The target was an OmpA family protein from Candidatus Accumulibacter, possibly a single domain of it.

Target sequence: MPPYLRLRLICLAGAILLSACTTIDQPVSEPVTVREPVPVTPAVPNTPFADEPEKRTVYFGFGEARIGHEGVVVLRENALHLKNDSQLIVTLVGHTDNLGSAAYNLAVADKRIEAVNDKLRSLGVAKNQLRRLPLGSEQSNKEACDSEACRQTMRKVELVYERR

Starting minibinder: DDDDDDDFYDYLYRFYQFFQYGRLSRREYRRMYRQLMRLFYKYYRRKIRRRLNDDDGDEEELIQILIRFRLIFRAIRKDFREYMAKAEKEQQ

Modelled complex:
Amino acid sequence: MPPYLRLRLICLAGAILLSACTTIDQPVSEPVTVREPVPVTPAVPNTPFADEPEKRTVYFGFGEARIGHEGVVVLRENALHLKNDSQLIVTLVGHTDNLGSAAYNLAVADKRIEAVNDKLRSLGVAKNQLRRLPLGSEQSNKEACDSEACRQTMRKVELVYERR
Amino acid sequence: DDDDDDDFYDYLYRFYQFFQYGRLSRREYRRMYRQLMRLFYKYYRRKIRRRLNDDDGDEEELIQILIRFRLIFRAIRKDFREYMAKAEKEQQ
Repeated sequence: MPPYLRLRLICLAGAILLSACTTIDQPVSEPVTVREPVPVTPAVPNTPFADEPEKRTVYFGFGEARIGHEGVVVLRENALHLKNDSQLIVTLVGHTDNLGSAAYNLAVADKRIEAVNDKLRSLGVAKNQLRRLPLGSEQSNKEACDSEACRQTMRKVELVYERR
Repeated sequence: DDDDDDDFYDYLYRFYQFFQYGRLSRREYRRMYRQLMRLFYKYYRRKIRRRLNDDDGDEEELIQILIRFRLIFRAIRKDFREYMAKAEKEQQ
């Protein structure tokens, strides 16, 4: 234990610095937890793919906003749910990786959102069931993506459901 | 109509490329910034006009468009100021 005591003593004294030392982020008790990823989707009961985020996410290539074949499949399945339940509202949350400028990243996220919105509209989804939120690189900046594999997972539009 | 949408995004991509790899003088970059802002205002003015002409009159959607406009506007100005400061140093 001595090895990291030199570096970690400050964090212990700073239980009050929890927000800063939450870099460990996760109380060490996480042995179980990380485990229960606080589901970003504590599901609203009866929402499509609540526990299956990959079935409600469209991925994109670098700088791309064109929806590929896999994205079309995802959107067709989600459109069926939206068309069959007028009380479902979906927010299209647009993301980028952490490459590029702030303006470019927000604009790319917005363009991805509009592409997904337009596809869902062409599939018959009602306009009043769709909302849009461009985040740009806010999430990827927090995750400190260092690899192309990580960056690929951040080039996305998530469909986040709620009921009216 | 859709061509106008592409004009803004295409020009913003060029603006980013010169931001990243820039070889433009301050005067040239300022001219690009003016053109970008003109396309940006044209794009959002059209989006707002479409919503105002919609019989459904969804106020929440209009508010969301205005929020996105403001976010992107601030980001474009930030990028412009950073490039101009960089270009000024290189010319000294």

All structures and binding effects described here were computed, and none was measured.

## Candidate 1: D79→S

With the starting design as the baseline, the first mutation was D79→S. D79, on the binder's third helix, hydrogen-bonded to target S101 and the backbone of target A103.

The candidate was a far poorer predicted binder, had no reliable pose, and was dropped. Target S101 leads into a helix, and the exposed backbone NH groups at a helix start suit a carboxylate. A short, neutral serine probably could not fill that role.

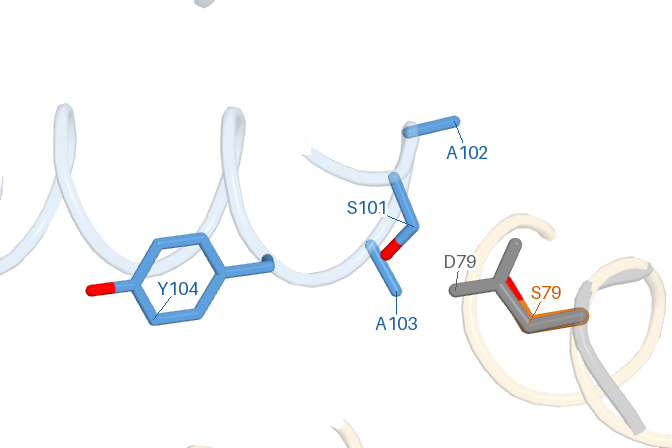
D79→S near target S101, A102 and A103, with the old side chain gray, the new one orange and target residues blue. Only one of the repeated predictions is pictured each time, with dashes for its possible hydrogen bonds; the text goes by what most predictions agree on, which may be fewer bonds.

## Candidate 2: A75→W + D79→W

A75→W + D79→W changed neighboring turns of helix 3. A75 had packed against target A102 and A103, beside the hydrogen bonds from binder D79.

The pair was predicted to be very damaging, and the baseline stayed. No pose could be trusted. Losing the carboxylate may have been enough, though two bulky rings could also have crowded the site.

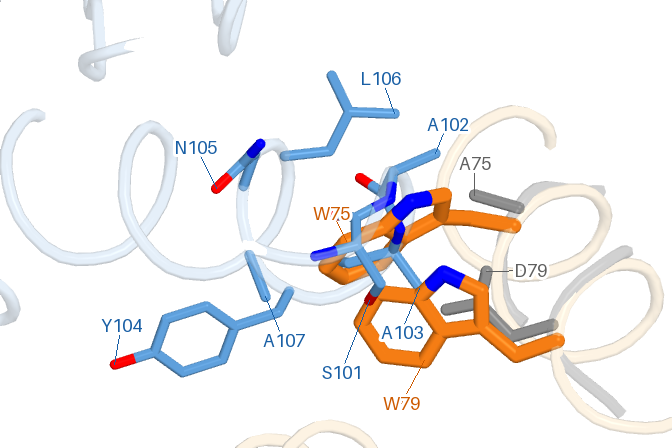
A75→W + D79→W near target S101, A102, A103 and L106.

## Candidate 3: R68→L + D79→E

In R68→L + D79→E, both positions lay on helix 3. R68 had salt-bridged target D110 and E114 and packed on P134, but sat near the like-charged R132. Binder D79 still held target S101 and A103.

This was a better predicted binder and became the baseline. L68 packed on target D110 and P134, while E79 hydrogen-bonded to target S101 and the A102 and A103 backbone. As the pose shifted, binder K47 picked up target D110 but neared R132, and binder Y13 reached target F62; binder Y16, F19 and I72 lost some packing. Removing arginine's repulsion or lengthening the acid could each have contributed.

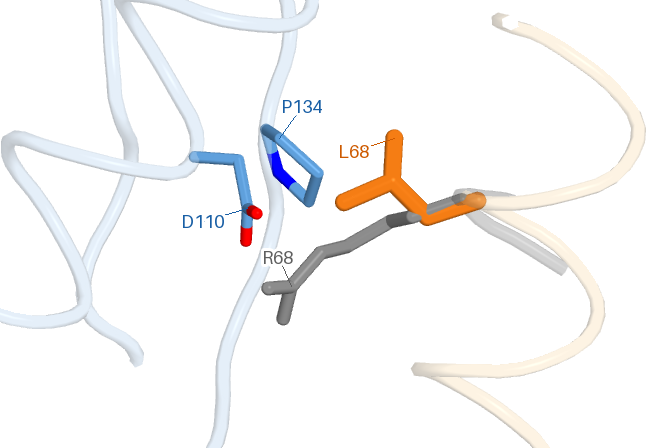
R68→L beside target D110 and P134.

## Candidate 4: K47→R

K47→R replaced a helix 2 lysine that salt-bridged target D110 and E114 and lay close to target R132.

The swap was predicted to be harmless, with no real gain, and was not kept. Arginine had the same partners and the same positive neighbor, suggesting that either basic residue could serve.

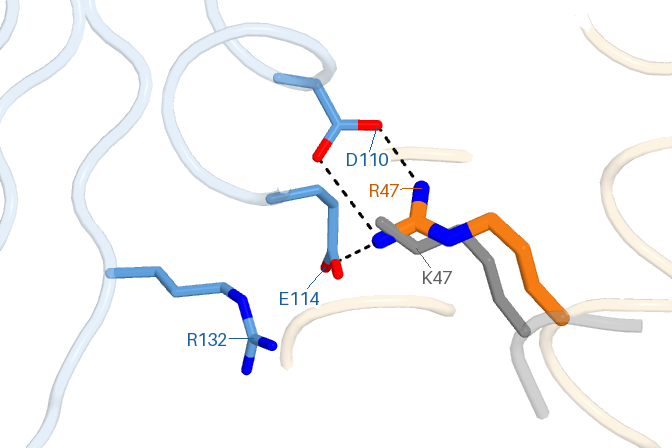
K47→R with target D110, E114 and R132.

## Candidate 5: L12→V + L66→H + L71→H + R81→K

Next came L12→V + L66→H + L71→H + R81→K. On helix 1, L12 had packed on target A103 and Y104. On helix 3, L66 touched target A13 and I16, L71 grazed target L106, and R81 salt-bridged target D25.

The set was expected to hurt and was discarded. In a shifted pose, V12 retained only target Y104, H66 moved to target C21, H71 still grazed target L106, and K81 had no stable partner. Weaker hydrophobic packing and the lost salt bridge were plausible causes, but could not be separated.

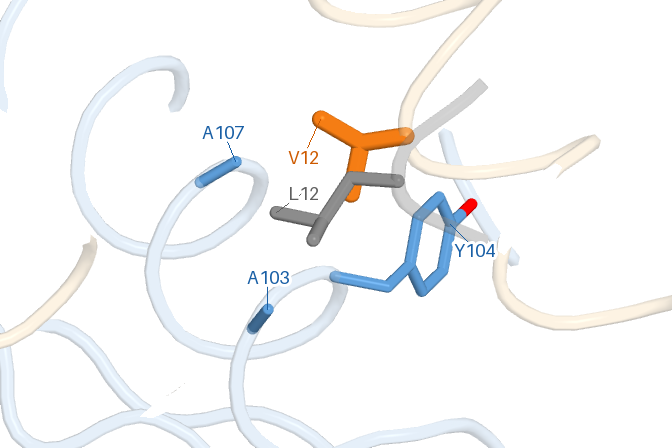
L12→V beside target A103, Y104 and A107.

## Candidate 6: Y16→S + F69→L

Y16→S + F69→L removed two aromatic rings. Y16, on helix 1, had packed on target G100 and S101 and hydrogen-bonded to the G100 backbone. F69, on helix 3, had rested on target L17 and A20.

The mutations were predicted to be advantageous, making this the new baseline. S16 hydrogen-bonded to target S101, and L69 had no lasting contact. The pose moved, separating binder K47 from target R132 and breaking the bridge from binder E60 to target R131. Smaller side chains may have allowed better seating, though the contacts did not clearly explain the gain.

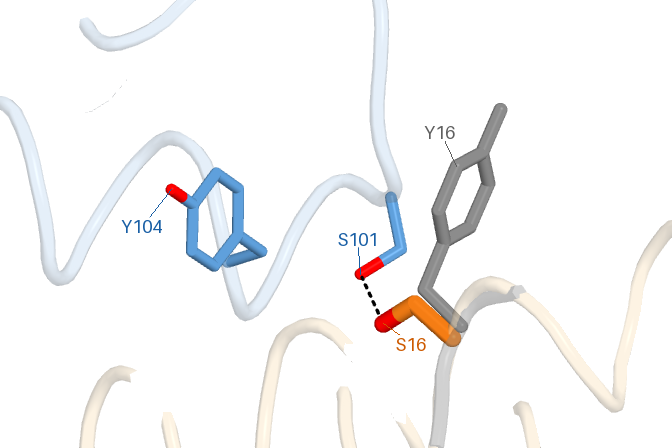
Y16→S near target S101 and Y104.

## Candidate 7: A75→L

A75→L enlarged a helix 3 residue that, in this baseline, packed only on target A103.

It was expected to help and was carried forward. L75 covered both target A102 and A103. Those small alanines probably left a shallow nonpolar surface that leucine filled more fully. With no other mutation present, the credit belonged to this position.

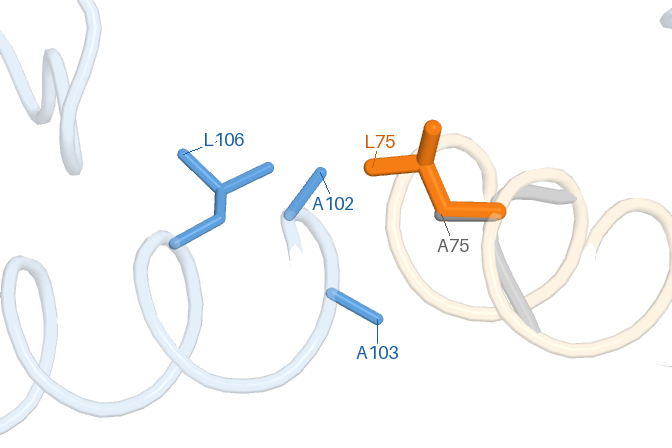
A75→L beside target A102, A103 and L106.

## Candidate 8: R51→K + N53→Q + L62→A + I72→F

This candidate combined R51→K + N53→Q + L62→A + I72→F. On helix 2, R51 had bridged to target E114 near R132, and N53 brushed target R6. On helix 3, L62 packed on target L9, and I72 on target L106 and A107.

A much poorer predicted binder resulted, without a dependable pose, so the baseline stood. Phenylalanine may have been too bulky against the target helix, or alanine too small at binder position 62; neither was tested alone.

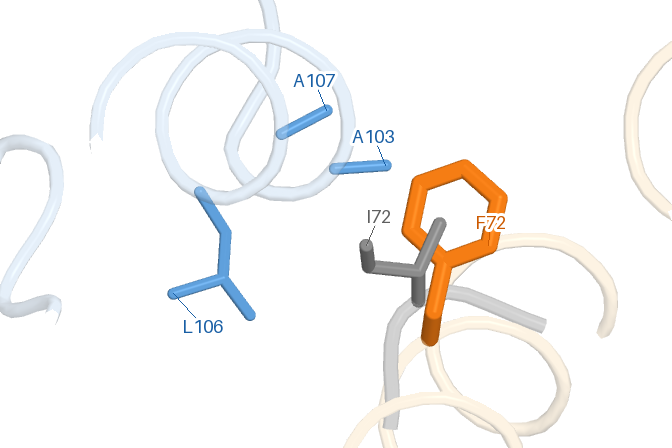
I72→F near target A103, L106 and A107.

## Candidate 9: Y9→F + F73→R + R74→V + I76→K

The mutations were Y9→F + F73→R + R74→V + I76→K. Y9, on helix 1, had packed on target A107 and K111. Along helix 3, F73 touched target A20, R74 had no steady partner, and I76 just reached target A103.

Together they were predicted to be severely harmful and were rejected. The complex could not be placed with confidence. Charges replacing hydrophobic residues at binder positions 73 and 76 might have disrupted the interface or the binder's own packing.

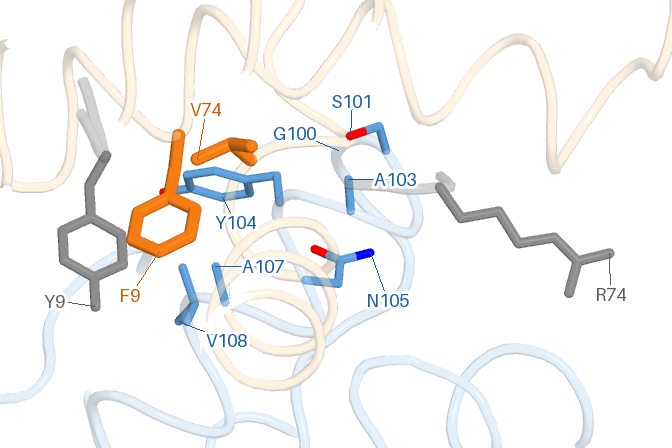
Y9→F + R74→V near target A103, Y104, A107 and V108.

## Candidate 10: E61→H

E61→H removed an acid early in helix 3 that had salt-bridged target K127 and R132.

The mutation was predicted to be tolerated, leaving the baseline unchanged. H61 packed on target R132 and hydrogen-bonded to it, while a pose shift cost binder D54 and D56 their bridges to target K127 and R121. These charge pairs apparently added little, perhaps because water competed for them.

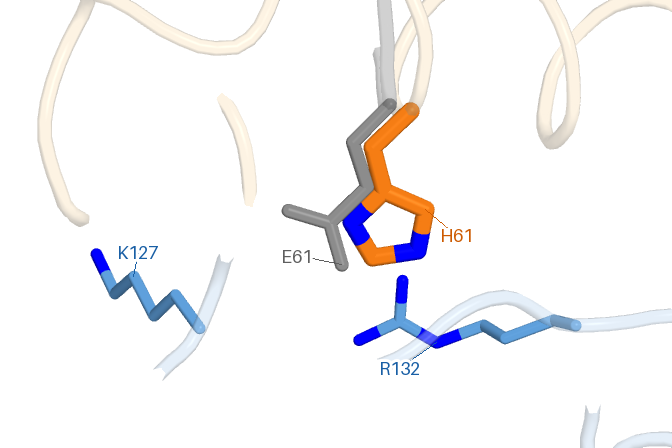
E61→H with target K127 and R132.

## Candidate 11: E61→K + L75→I

E61→K + L75→I reversed the charge facing target K127 and R132 and reshaped the side chain covering target A102 and A103.

The pair was expected neither to help nor to hurt, and was not adopted. K61 hydrogen-bonded to the backbone of target K127 and L130, and I75 kept leucine's partners. In the altered pose, binder D56 replaced D54 in bridging to target K127. Binder position 61 again looked permissive, and either aliphatic isomer seemed to fit at 75.

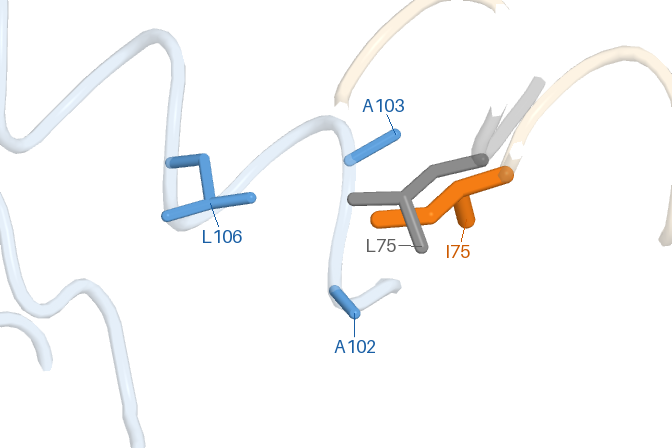
L75→I beside target A102, A103 and L106.

## Candidate 12: I48→T + E79→K

Before I48→T + E79→K, helix 2 residue I48 had no regular target contact, and E79 only lightly touched target S101 in this baseline.

The combination was predicted to be highly damaging and was set aside. The pose shifted, and neither new residue held the target. A positive charge would suit the start of the target helix poorly, consistent with the earlier preference for an acid, but T48 might also have weakened the binder's fold.

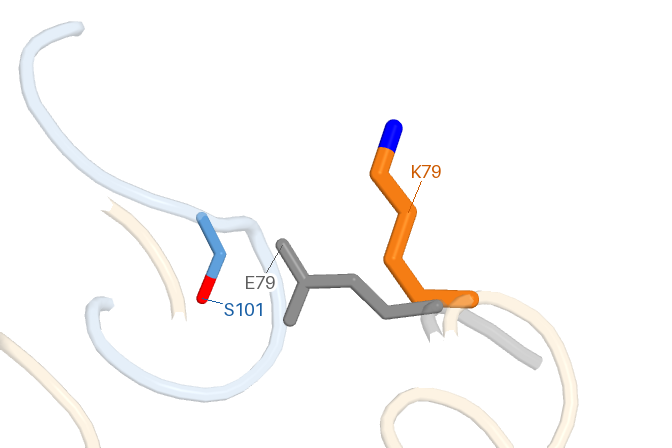
E79→K near target S101.

## Candidate 13: Y9→F + L52→G + E61→V + L68→I

Y9→F + L52→G + E61→V + L68→I spanned all three helices. Y9 had packed on target A107 and K111, and L52 on target R6, L9 and I10, with a backbone hydrogen bond to R6. E61 bridged target K127 and R132, while L68 lay on target L106, D110 and P134.

This was a far poorer predicted binder, lacking a credible pose, and went no further. Glycine could have destabilized helix 2, and branched isoleucine might have fitted badly at 68. Y9→F also appeared in candidate 9, but was never isolated.

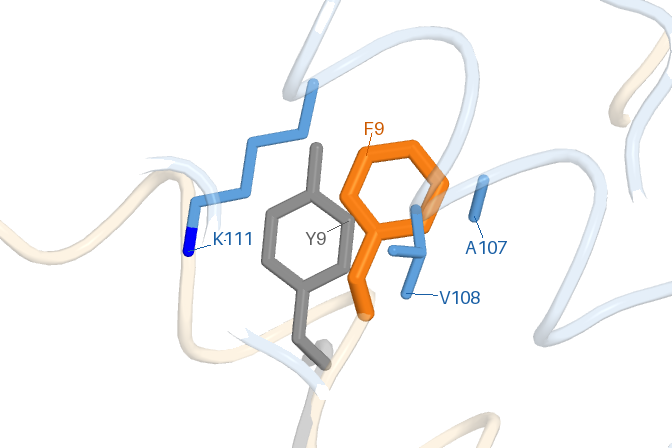
Y9→F beside target A107, V108 and K111.

## Candidate 14: F40→E + K47→G + N53→R + E79→Q

In F40→E + K47→G + N53→R + E79→Q, the old F40, N53 and E79 had made glancing contacts with target L17, R6 and S101, respectively. Binder K47 had salt-bridged target D110 and E114.

These mutations were expected to hurt badly, so the baseline remained. No convincing pose emerged. Losing the charges at binder positions 47 and 79 was a plausible cause, as was disturbing helix 2 with a glycine.

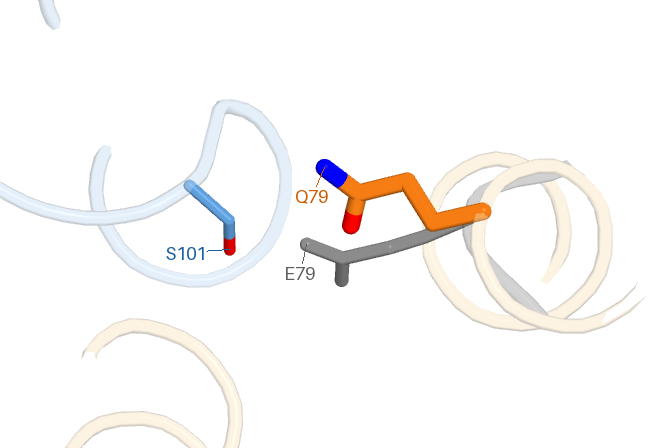
E79→Q near target S101.

## Candidate 15: K47→R + Q64→E + I65→L + L71→R

K47→R + Q64→E + I65→L + L71→R revisited the lysine paired with target D110 and E114. On helix 3, Q64 had no steady contact, I65 skimmed target R132, and L71 packed on target L106.

The set was predicted to be helpful and took over as the baseline. R71 packed on target V28 and L106 and salt-bridged E138. R47 kept target D110, while E64 and L65 had no stable partners. With the pose shift, binder R70 gained a bridge to target D25 and binder R50 lost one to target E114. R71 was a likely contributor, since arginine can pack with its stem while its tip reaches an acid, but it was not tested separately.

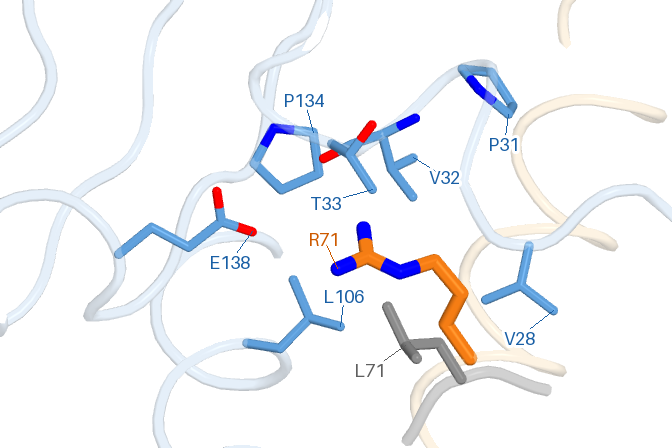
L71→R among target V28, L106, P134 and E138.

## Candidate 16: Y44→L

Y44→L replaced a helix 2 ring that had packed on target L17.

The change was predicted to be harmless but brought no benefit, and was left out. L44 made no persistent contact, and binder R70 lost target D25 as the pose moved. Neither interaction appeared essential.

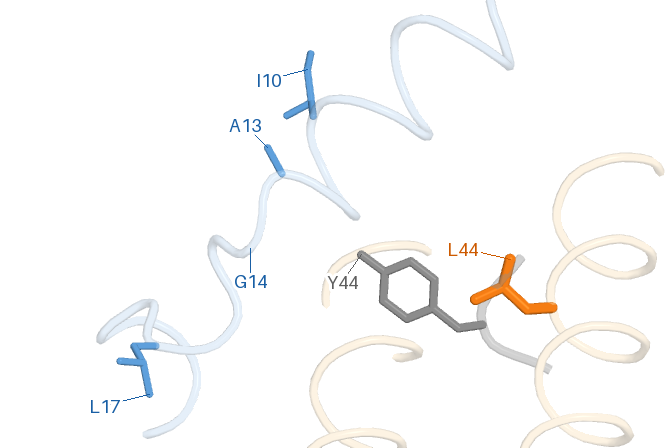
Y44→L near target I10, A13, G14 and L17.

## Candidate 17: I67→R + R70→K

I67→R + R70→K altered helix 3, where I67 had no consistent target partner and R70 packed on and salt-bridged target D25.

The candidate was an equally good predicted binder, and the baseline was retained. In a shifted pose, R67 found no partner and K70 only brushed target I16. The bridge to target D25 again seemed dispensable.

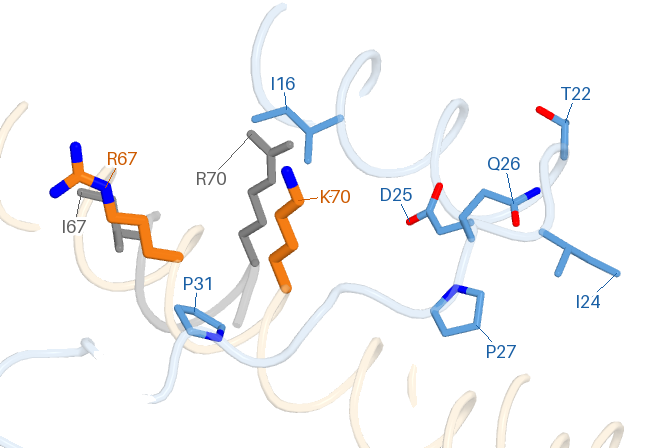
I67→R + R70→K near target I16, I24 and D25.

## Candidate 18: L52→W

L52→W enlarged a helix 2 residue that by now only grazed target I10.

Tryptophan was predicted to be tolerated, without improvement, and was not kept. It made no steady contact, suggesting that there was no pocket for it to fill. The pose shifted, and binder D56, E61 and R70 lost bridges to target R121, K127 and D25, while binder D55 gained a backbone hydrogen bond to target K127.

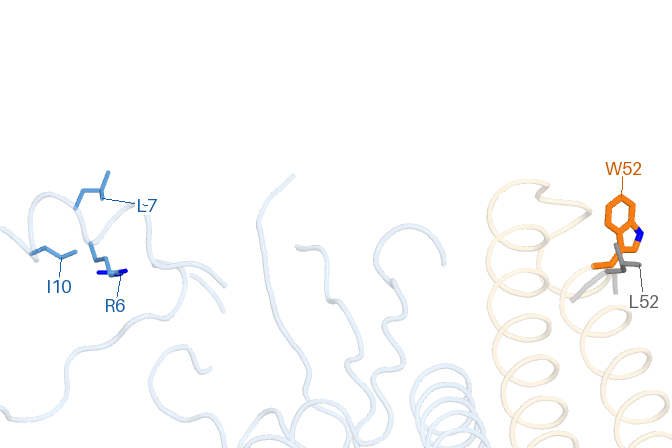
L52→W near target R6, L7 and I10.

## What the predictions favored

Candidate 15 was the best overall, a far better predicted binder than the start, with a confidently modelled interface. It carried Y16→S + K47→R + Q64→E + I65→L + R68→L + F69→L + L71→R + A75→L + D79→E.

Final sequence: DDDDDDDFYDYLYRFSQFFQYGRLSRREYRRMYRQLMRLFYKYYRRRIRRRLNDDDGDEEELIELLILLRRIFRLIRKEFREYMAKAEKEQQ

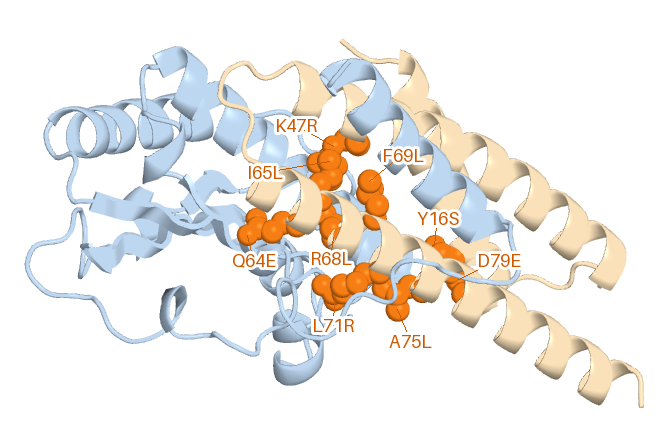
The final complex, with the target pale blue, the binder pale orange and side chains differing from the start as orange spheres.

The predictions favored hydrophobic coverage of the target helix running from A102 to E114. Binder L68, I72 and L75 lay along it from helix 3, and binder Y9, L12 and Y13 from helix 1. The clearest gain came from leucine at 75, where isoleucine also seemed acceptable.

Around that patch, they favored an acid at binder position 79 near target S101, lysine or arginine at 47 facing target D110, and, less certainly, serine at 16 and arginine at 71 reaching target E138. Binder positions 44, 52, 61 and 70 tolerated substitution, so their contacts looked secondary.

The main thing the predictions argued against was losing the acid at 79, since every candidate without it fared far worse. Large aromatics at 72 or 75, glycine in helix 2, and positive charges at 73 or 76 also accompanied much poorer predicted binding, although only in combination with other mutations.